The target is the copper resistance protein CopC from Mycolicibacterium.

Target sequence: MKPLRWMTAATVMTATAVLTPAIASAHDWVVATTPAENSTGPSPTQVSITYNEAVKNPEIWVIGPDHAEWTTGELKGSGASYSVALRPALIPGEYIVHWHNTSADGDEVHSQWSFTVG

Starting nanobody, numbered sequentially like the target: QVQLQESGGGLVQPGGSLRLSCIASGRTSSLKLMGWFRQVPGKERTFVSGIVWIDGYTYYVNSVKGRFTISRDRAKNTVYLQMNSLKPEDTAVYYCAATKLRSPDKYWGQGTQVTVSS

Predicted complex (target, then binder):
Amino acid sequence: MKPLRWMTAATVMTATAVLTPAIASAHDWVVATTPAENSTGPSPTQVSITYNEAVKNPEIWVIGPDHAEWTTGELKGSGASYSVALRPALIPGEYIVHWHNTSADGDEVHSQWSFTVG
Amino acid sequence: QVQLQESGGGLVQPGGSLRLSCIASGRTSSLKLMGWFRQVPGKERTFVSGIVWIDGYTYYVNSVKGRFTISRDRAKNTVYLQMNSLKPEDTAVYYCAATKLRSPDKYWGQGTQVTVSS
């Protein structure tokens, strides 16, 4: 038996998140995210991240409050800035955006940020 | 192209403990998520716990938080579920599940029975 596929149809609104400057923490590599880290807002149609440098092999995926993946489609972007679409009709709750890449120095870099759909 | 083999299920009294293991083999180079679902006869499989392969971030359904602990050994392609303080409502077949980067496919093990009964 296949587990639930996260197929729901609904109208979603694009959230505009306030850009948060990179601060010395687990996010030293991150200049900005949308939605902003720890924000609460309406359903976004995508998530995005801007790194402090161009990166290789970027990956981004999103896990929702139902513990299912909400990411859909291909990763878009180049250099330091990337985005990925979300399935429509996001349920209310906390979403965790996972990301990783390879830095210019060849190091594996990874972390997460969260936002809430209220 | 990923095979999953569970072990560690059994019969235990309420309050007891079990440790499940799941070994992934085959084409495991881009594992993204591994974890556990459980199923009671006549019901759909439901999420129990998951771990993000590269960063170790963990997820739990609320009913098992504080009682179950998921962990992984990347070198052995193995995920573990330590189940403490078991209750009769934890009785189910437990299935290991895995996903890979850039793929919609889910991979499943054959399941291992956990029975909590006095």
């Amino acid at each position: 038996m296949k587990p639930l596929r996260w197929m729901t149809a609904a109208t979603v609104m694009t959230a505009t998140a306030v850009l948060t400057p990179a601060i010395a923490s687990a996010h030293d590599w991150v200049v900005a995210t949308t939605p902003a880290e720890n924000s609460t807002g309406p359903s976004p149609t995508q998530v995005s991240i801007t790194y402090n440098e161009a990166v290789k092999n970027p990956e981004i995926w999103v896990i929702g409050p139902d513990h299912a993946e909400w990411t859909t489609g291909e990763l878009k972007g180049s250099g330091a800035s990337y985005s990925v679409a979300l399935r429509p009709a996001l349920i209310p709750g906390e979403y965790i955006v996972h990301w990783h890449n390879t830095s210019a120095d060849g190091d594996e870099v990874h972390s997460q940020w969260s936002f809430t759909v209220g | 192209q990923v095979q999953l083999q569970e072990s560690g299920g059994g019969l235990v009294q309420p309050g007891g403990s079990l440790r499940l293991s799941c070994i992934a083999s085959g084409r495991t180079s881009s594992l993204k998520l591994m974890g556990w679902f459980r199923q009671v006869p006549g019901k759909e499989r439901t999420f129990v716990s998951g771990i993000v392969w590269i960063d170790g971030y963990t997820y739990y359904v609320n009913s098992v938080k504080g009682r179950f602990t998921i962990s992984r050994d990347r070198a052995k392609n193995t995920v573990y579920l330590q189940m403490n303080s078991l209750k009769p409502e934890d009785t189910a077949v437990y299935y290991c599940a895995a996903t890979k980067l850039r793929s919609p496919d889910k991979y499943w093990g054959q399941g291992t029975q956990v029975t909590v009964s006095s």

Every structure here is predicted, and every verdict on binding is computed from those models rather than measured.

The first variant combines L33Y in CDR1 with Y59D in CDR2, and it outperforms the starting nanobody in silico. L33 only grazed target I63, whereas Y33 rests against I63 and H67 and hydrogen bonds to H67. D59 gives up the old tyrosine's contacts with target I63, I96 and H98. The pose shifts, and binder R102 gains a hydrogen bond to the target's I60 backbone. The new tyrosine seems the likelier benefit, but both mutations carry forward.

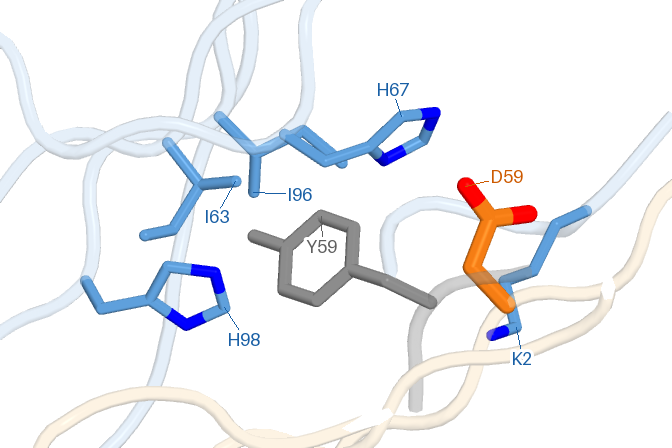
Y59D near target I63, H67, I96 and H98, with the old side chain gray, the new one orange and target residues blue. Throughout, dashed lines are the polar contacts of just the one model drawn; a bond that most other predictions lack is treated as absent in the text.

With K32R and R102L, computed binding drops sharply, and no reliable pose emerges. Binder K32 lay against target W61. R102, in CDR3, made a salt bridge with target E59 and hydrogen bonds to T71 and the backbone of I60 and G73. Leucine's side chain can do none of that, which makes it the main suspect.

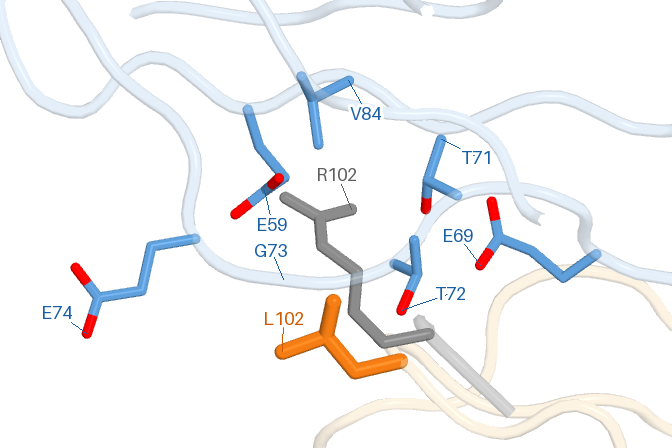
R102L overlaid on the earlier pose, near target E59, T71 and G73.

K32M, V52T and R102H together are strongly disfavored by the calculation. M32 still touches target W61, but T52 loses that ring. H102 keeps hydrogen bonds to target E69 and T71 while missing E59, I60 and G73, probably because histidine is shorter and mostly uncharged.

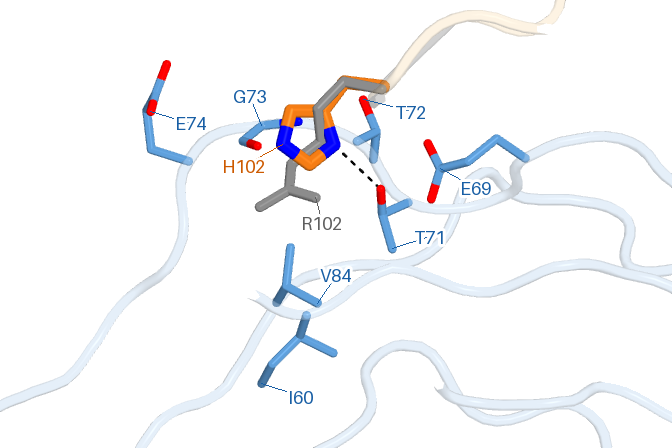
R102H among target I60, E69, T71 and G73.

D55S alone gives a better predicted binder. Serine stays against target H110 and loses the aspartate's hydrogen bond to target H98, so the contacts don't explain the gain. Possibly a small neutral residue costs less to strip of water than a carboxylate. S55 joins Y33 and D59 in the best design so far.

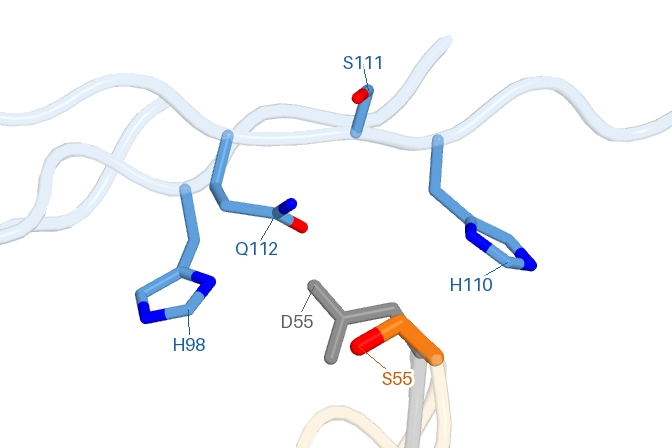
D55S beside target H98, H110 and Q112.

Next come Y33G, R102Y and K106G, which underperform badly in silico. The model cannot place this nanobody with confidence. The glycines remove side chains that touched target H67, including K106's hydrogen bond to the D66 backbone, and tyrosine cannot form R102's salt bridge. Any of these losses could matter.

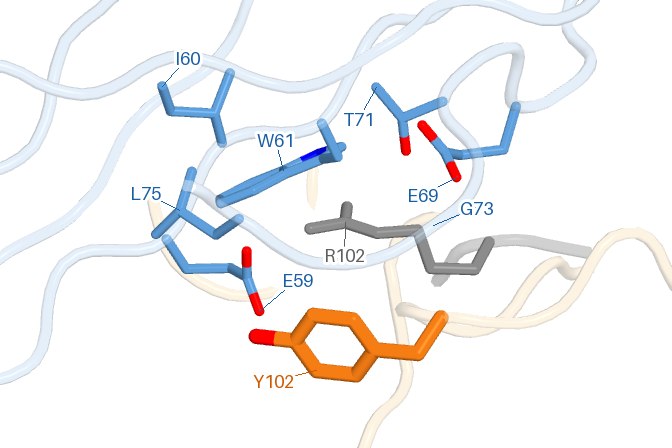
R102Y overlaid on the earlier pose, near target E59, W61 and T71.

Y33W, Y57L and R102Y make a far poorer predicted binder, again without a dependable pose. Tryptophan lacks Y33's hydroxyl, and leucine is smaller than the Y57 ring that covered target I96, H98 and Q112. With the arginine gone too, all three CDRs are disturbed and the blame can't be assigned.

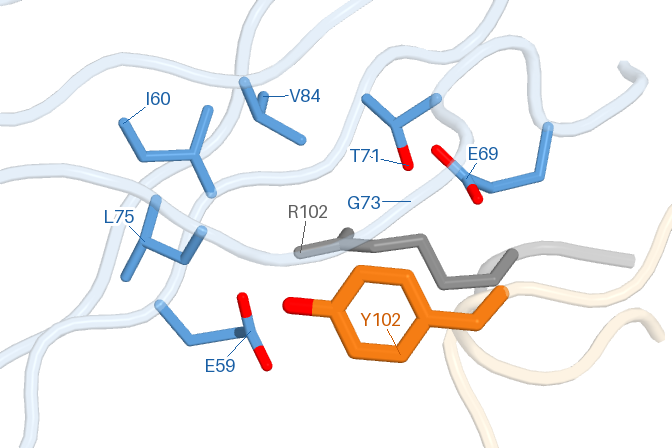
R102Y overlaid on the earlier pose, near target I60, E69 and L75.

When T99S, P104E and K106N go into CDR3, computed binding falls steeply. The nanobody docks differently, with neither S99 nor N106 holding a lasting contact. P104 had leaned on target R87, but E104 only brushes T72 and G73 and forms no salt bridge with that arginine. Losing proline's rigidity may also loosen the loop.

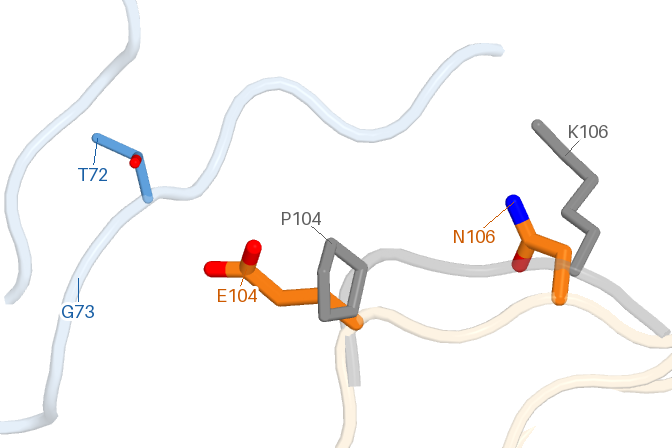
K106N and P104E near target T72 and G73, with the old binder overlaid on the new pose.

The pair Y33L and Y57L is heavily disfavored by the calculation. L33 loses the hold on target H67, and L57 keeps Q112 but no longer reaches I96 or H98. As the pose shifts, binder V52 and I54 also lose contacts, and a new hydrogen bond from D59 to target H67 doesn't compensate. Broad rings seem to cover this strand surface better than leucines.

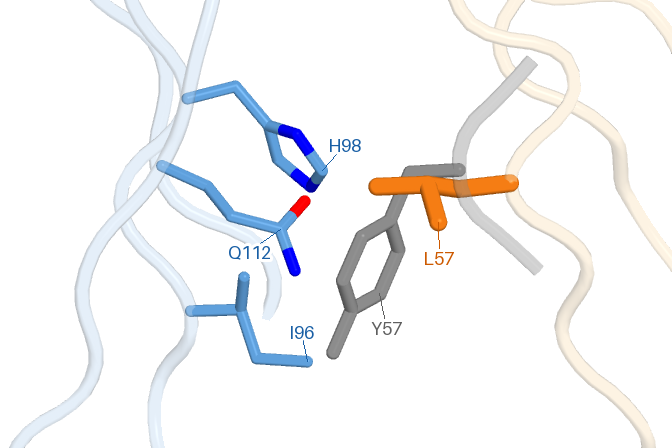
Y57L facing target I96, H98 and Q112.

L101F by itself underperforms in silico. Phenylalanine sits against target E59 just as leucine did, but the hydrogen bonds from binder Y33 to target H67 and from binder R102 to target T71 disappear. The bulkier ring probably nudges its neighbors out of place.

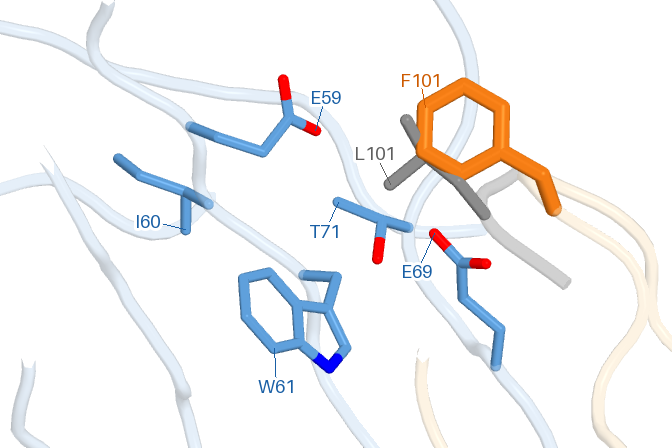
L101F near target E59, W61 and T71.

Combining Y33L with P104E sends computed binding well down. L33 touches target W61 in place of I63 and H67, and E104 finds no stable partner. The pose shifts, separating binder I54 from target W61 and binder Y57 from target I96. Both mutations have appeared in other poor variants, though neither has been isolated.

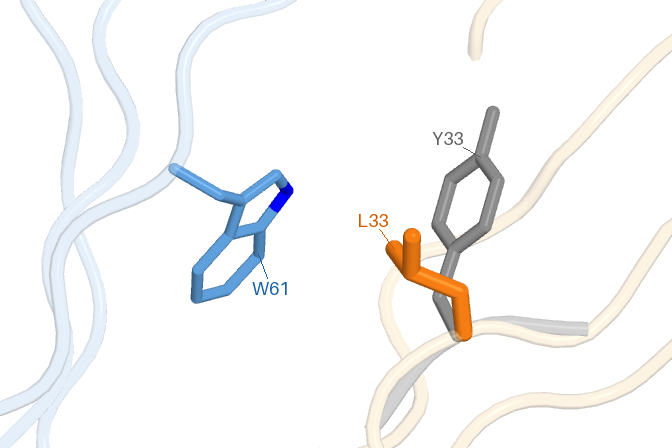
Y33L beside target W61, with the old binder overlaid on the new pose.

Reverting with D59Y leaves computed binding essentially unchanged. The tyrosine regains target I63, H67, I96 and H98, including a hydrogen bond to H98, but the pose shifts and binder Y33 loses I63 and H67. This looks like an even trade, and it suggests that L33Y supplied the first variant's gain. The best design so far keeps D59.

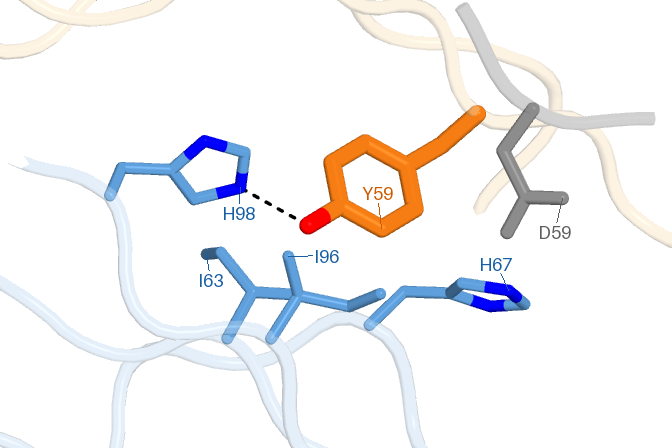
D59Y with target I63, H67, I96 and H98.

R102P with P104W yields a much poorer predicted binder, for which no trustworthy pose is found. Proline removes the arginine's polar contacts and its backbone NH, while tryptophan puts a large ring where a compact one met target R87. Moving the proline may well reshape CDR3.

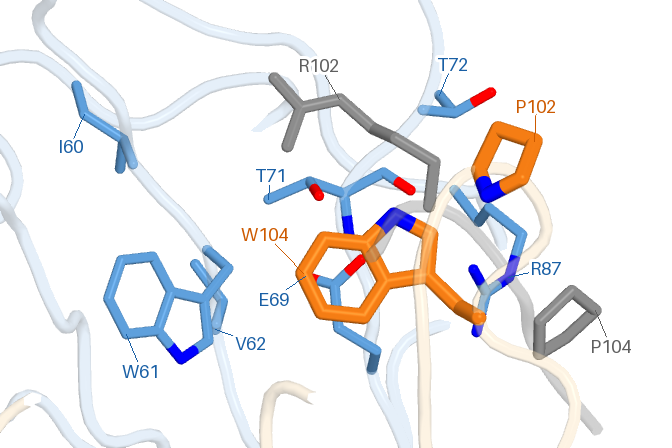
R102P and P104W overlaid on the earlier pose, near target E69, T71 and R87.

Introducing I54K and P104D makes the design underperform by a wide margin in silico, and its placement becomes uncertain. Binder I54 sat against target W61 and H100, where a charged lysine may be costly to bury. Aspartate also replaces the proline that touched target R87, so either mutation could be responsible.

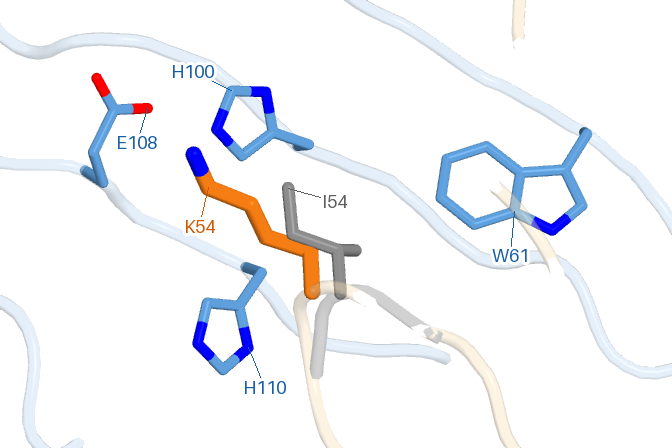
I54K near target W61, H100, E108 and H110.

For T99P, R102L and K106G, computed binding plunges and the model settles on no convincing pose. Binder T99 had only light contacts with target H67, A68 and E69. The larger loss is probably the pair of positive side chains that tied CDR3 to target E59 and the D66 backbone.

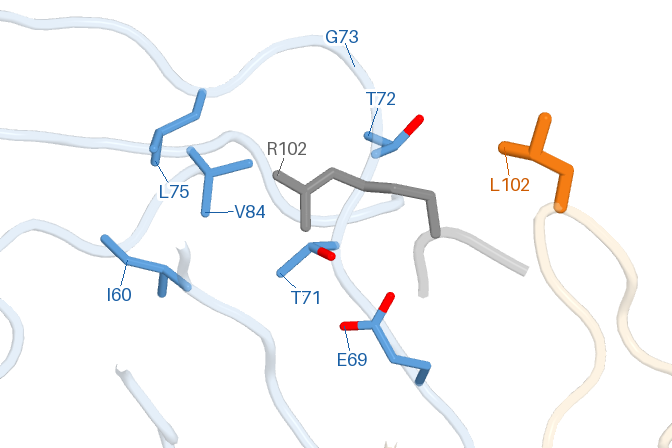
R102L overlaid on the earlier pose, near target I60, T71 and G73.

Y33F, Y57L and T99Y are markedly disfavored by the calculation. Y99 does gain contacts with target I63, H67 and A68, including a hydrogen bond to the H67 backbone. However, F33 and L57 hardly reach the target, and binder V52 and I54 come off target W61. The new tyrosine may crowd position 33 out of its site.

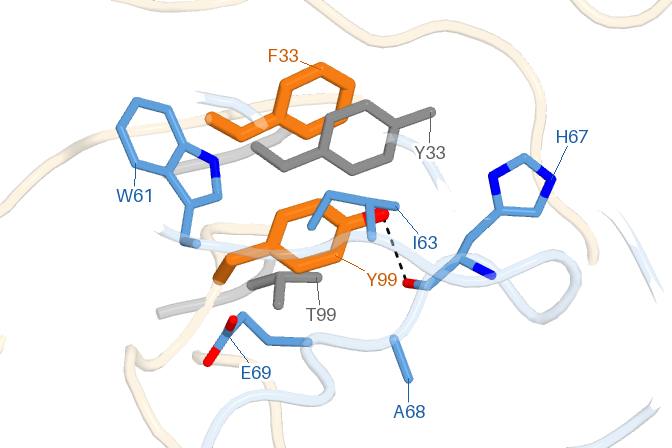
T99Y and Y33F near target W61, I63, H67 and A68.

S55H plus L101N produces a far weaker predicted binder. H55 leaves target H110 to touch H100 and hydrogen bond to E59, while N101 loses leucine's contact with E59. The pose shifts, and binder Y33 lets go of target H67. New salt bridges from binder K32 and R102, to target E59 and E69 respectively, apparently don't make up for this.

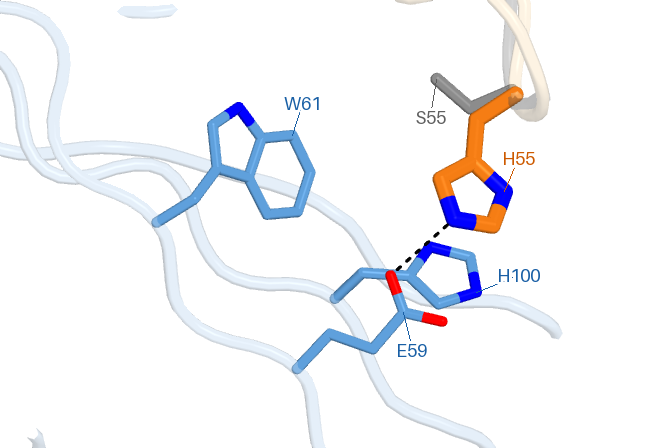
S55H near target E59, W61 and H100, with the old binder overlaid on the new pose.

I54L performs about the same in silico. Leucine keeps target H100 and exchanges W61 for H110, suggesting that either aliphatic shape suits this patch of rings. The best design so far retains I54.

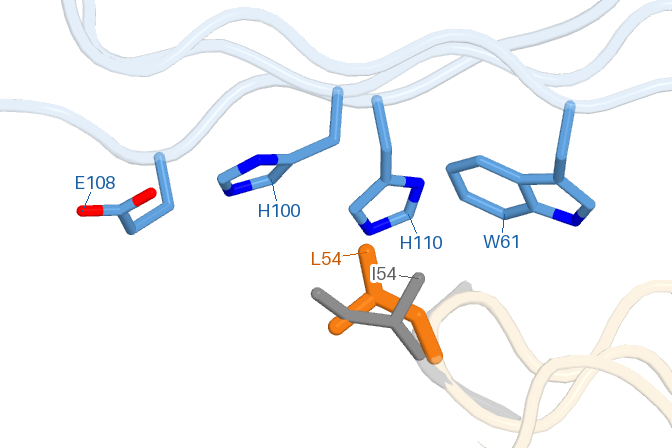
I54L among target W61, H100 and H110.

K32R, W53L and D59Y together are favored by the calculation. R32 lies against target W61 as the lysine did, and position 53 has no lasting target contact before or after. Y59 recovers target I63, I96 and H98, this time while binder Y33 keeps I63 and H67, and binder L101 gains target W61. Since D59Y alone was neutral, one or both of the other mutations may help the tyrosines fit together. All three carry forward.

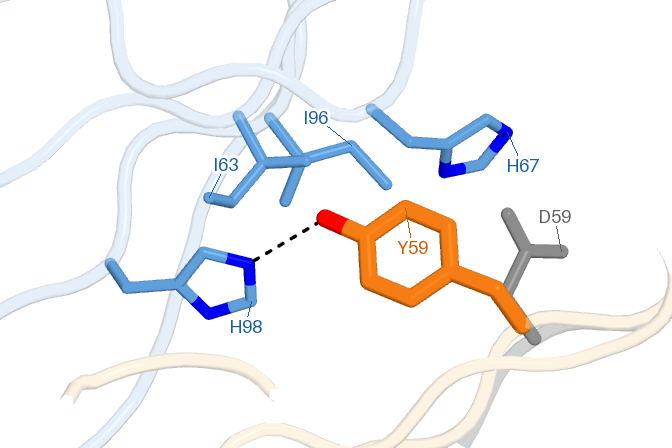
D59Y against target I63, H67, I96 and H98.

With T99P and R102K, computed binding goes down. P99 touches target A68, and K102 keeps hydrogen bonds to target E69 and G73 but loses E59, I60 and T71. Binder R32 picks up the salt bridge to E59, yet binder I54 and L101 both leave target W61. Positive charge alone seems not to replace arginine's branched hydrogen bonding group, although the proline may contribute to the loss.

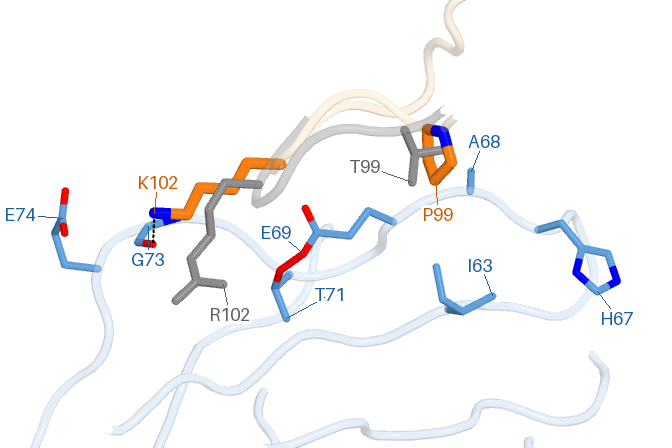
R102K and T99P near target A68, E69, T71 and G73.

The best design overall therefore carries K32R, L33Y, W53L and D55S, with the original Y59 restored. It is a far better predicted binder than the start, and its interface is modelled with confidence.

Final sequence: QVQLQESGGGLVQPGGSLRLSCIASGRTSSLRYMGWFRQVPGKERTFVSGIVLISGYTYYVNSVKGRFTISRDRAKNTVYLQMNSLKPEDTAVYYCAATKLRSPDKYWGQGTQVTVSS

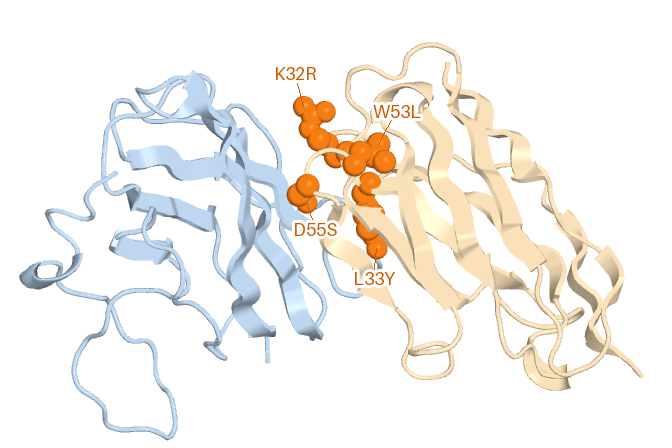
The final complex, with the target pale blue, the binder pale orange and side chains that differ from the start as orange spheres.

For this target, the predictions favor aromatic and aliphatic cover over the strands, anchored by polar contacts from CDR3. Binder Y33 and Y57 meet target I63, H67, I96, H98 and Q112, and Y59 adds to that cover, apparently helping when Y33 stays seated. Target W61 is surrounded by binder R32, V52, I54 and L101. Position 54 accepts isoleucine or leucine, and position 55 prefers serine to aspartate. In CDR3, R102 pairs with target E59 and hydrogen bonds to nearby backbone, P104 rests on target R87, and K106 reaches the target's D66 backbone.

The clearest thing to avoid is extra bulk at 101, as in L101F. Every variant that replaces R102, P104, K106 or Y57, or removes Y33, is also a poorer predicted binder. Those mutations always came in combinations, so the case for keeping each residue rests on a repeated pattern rather than an isolated test.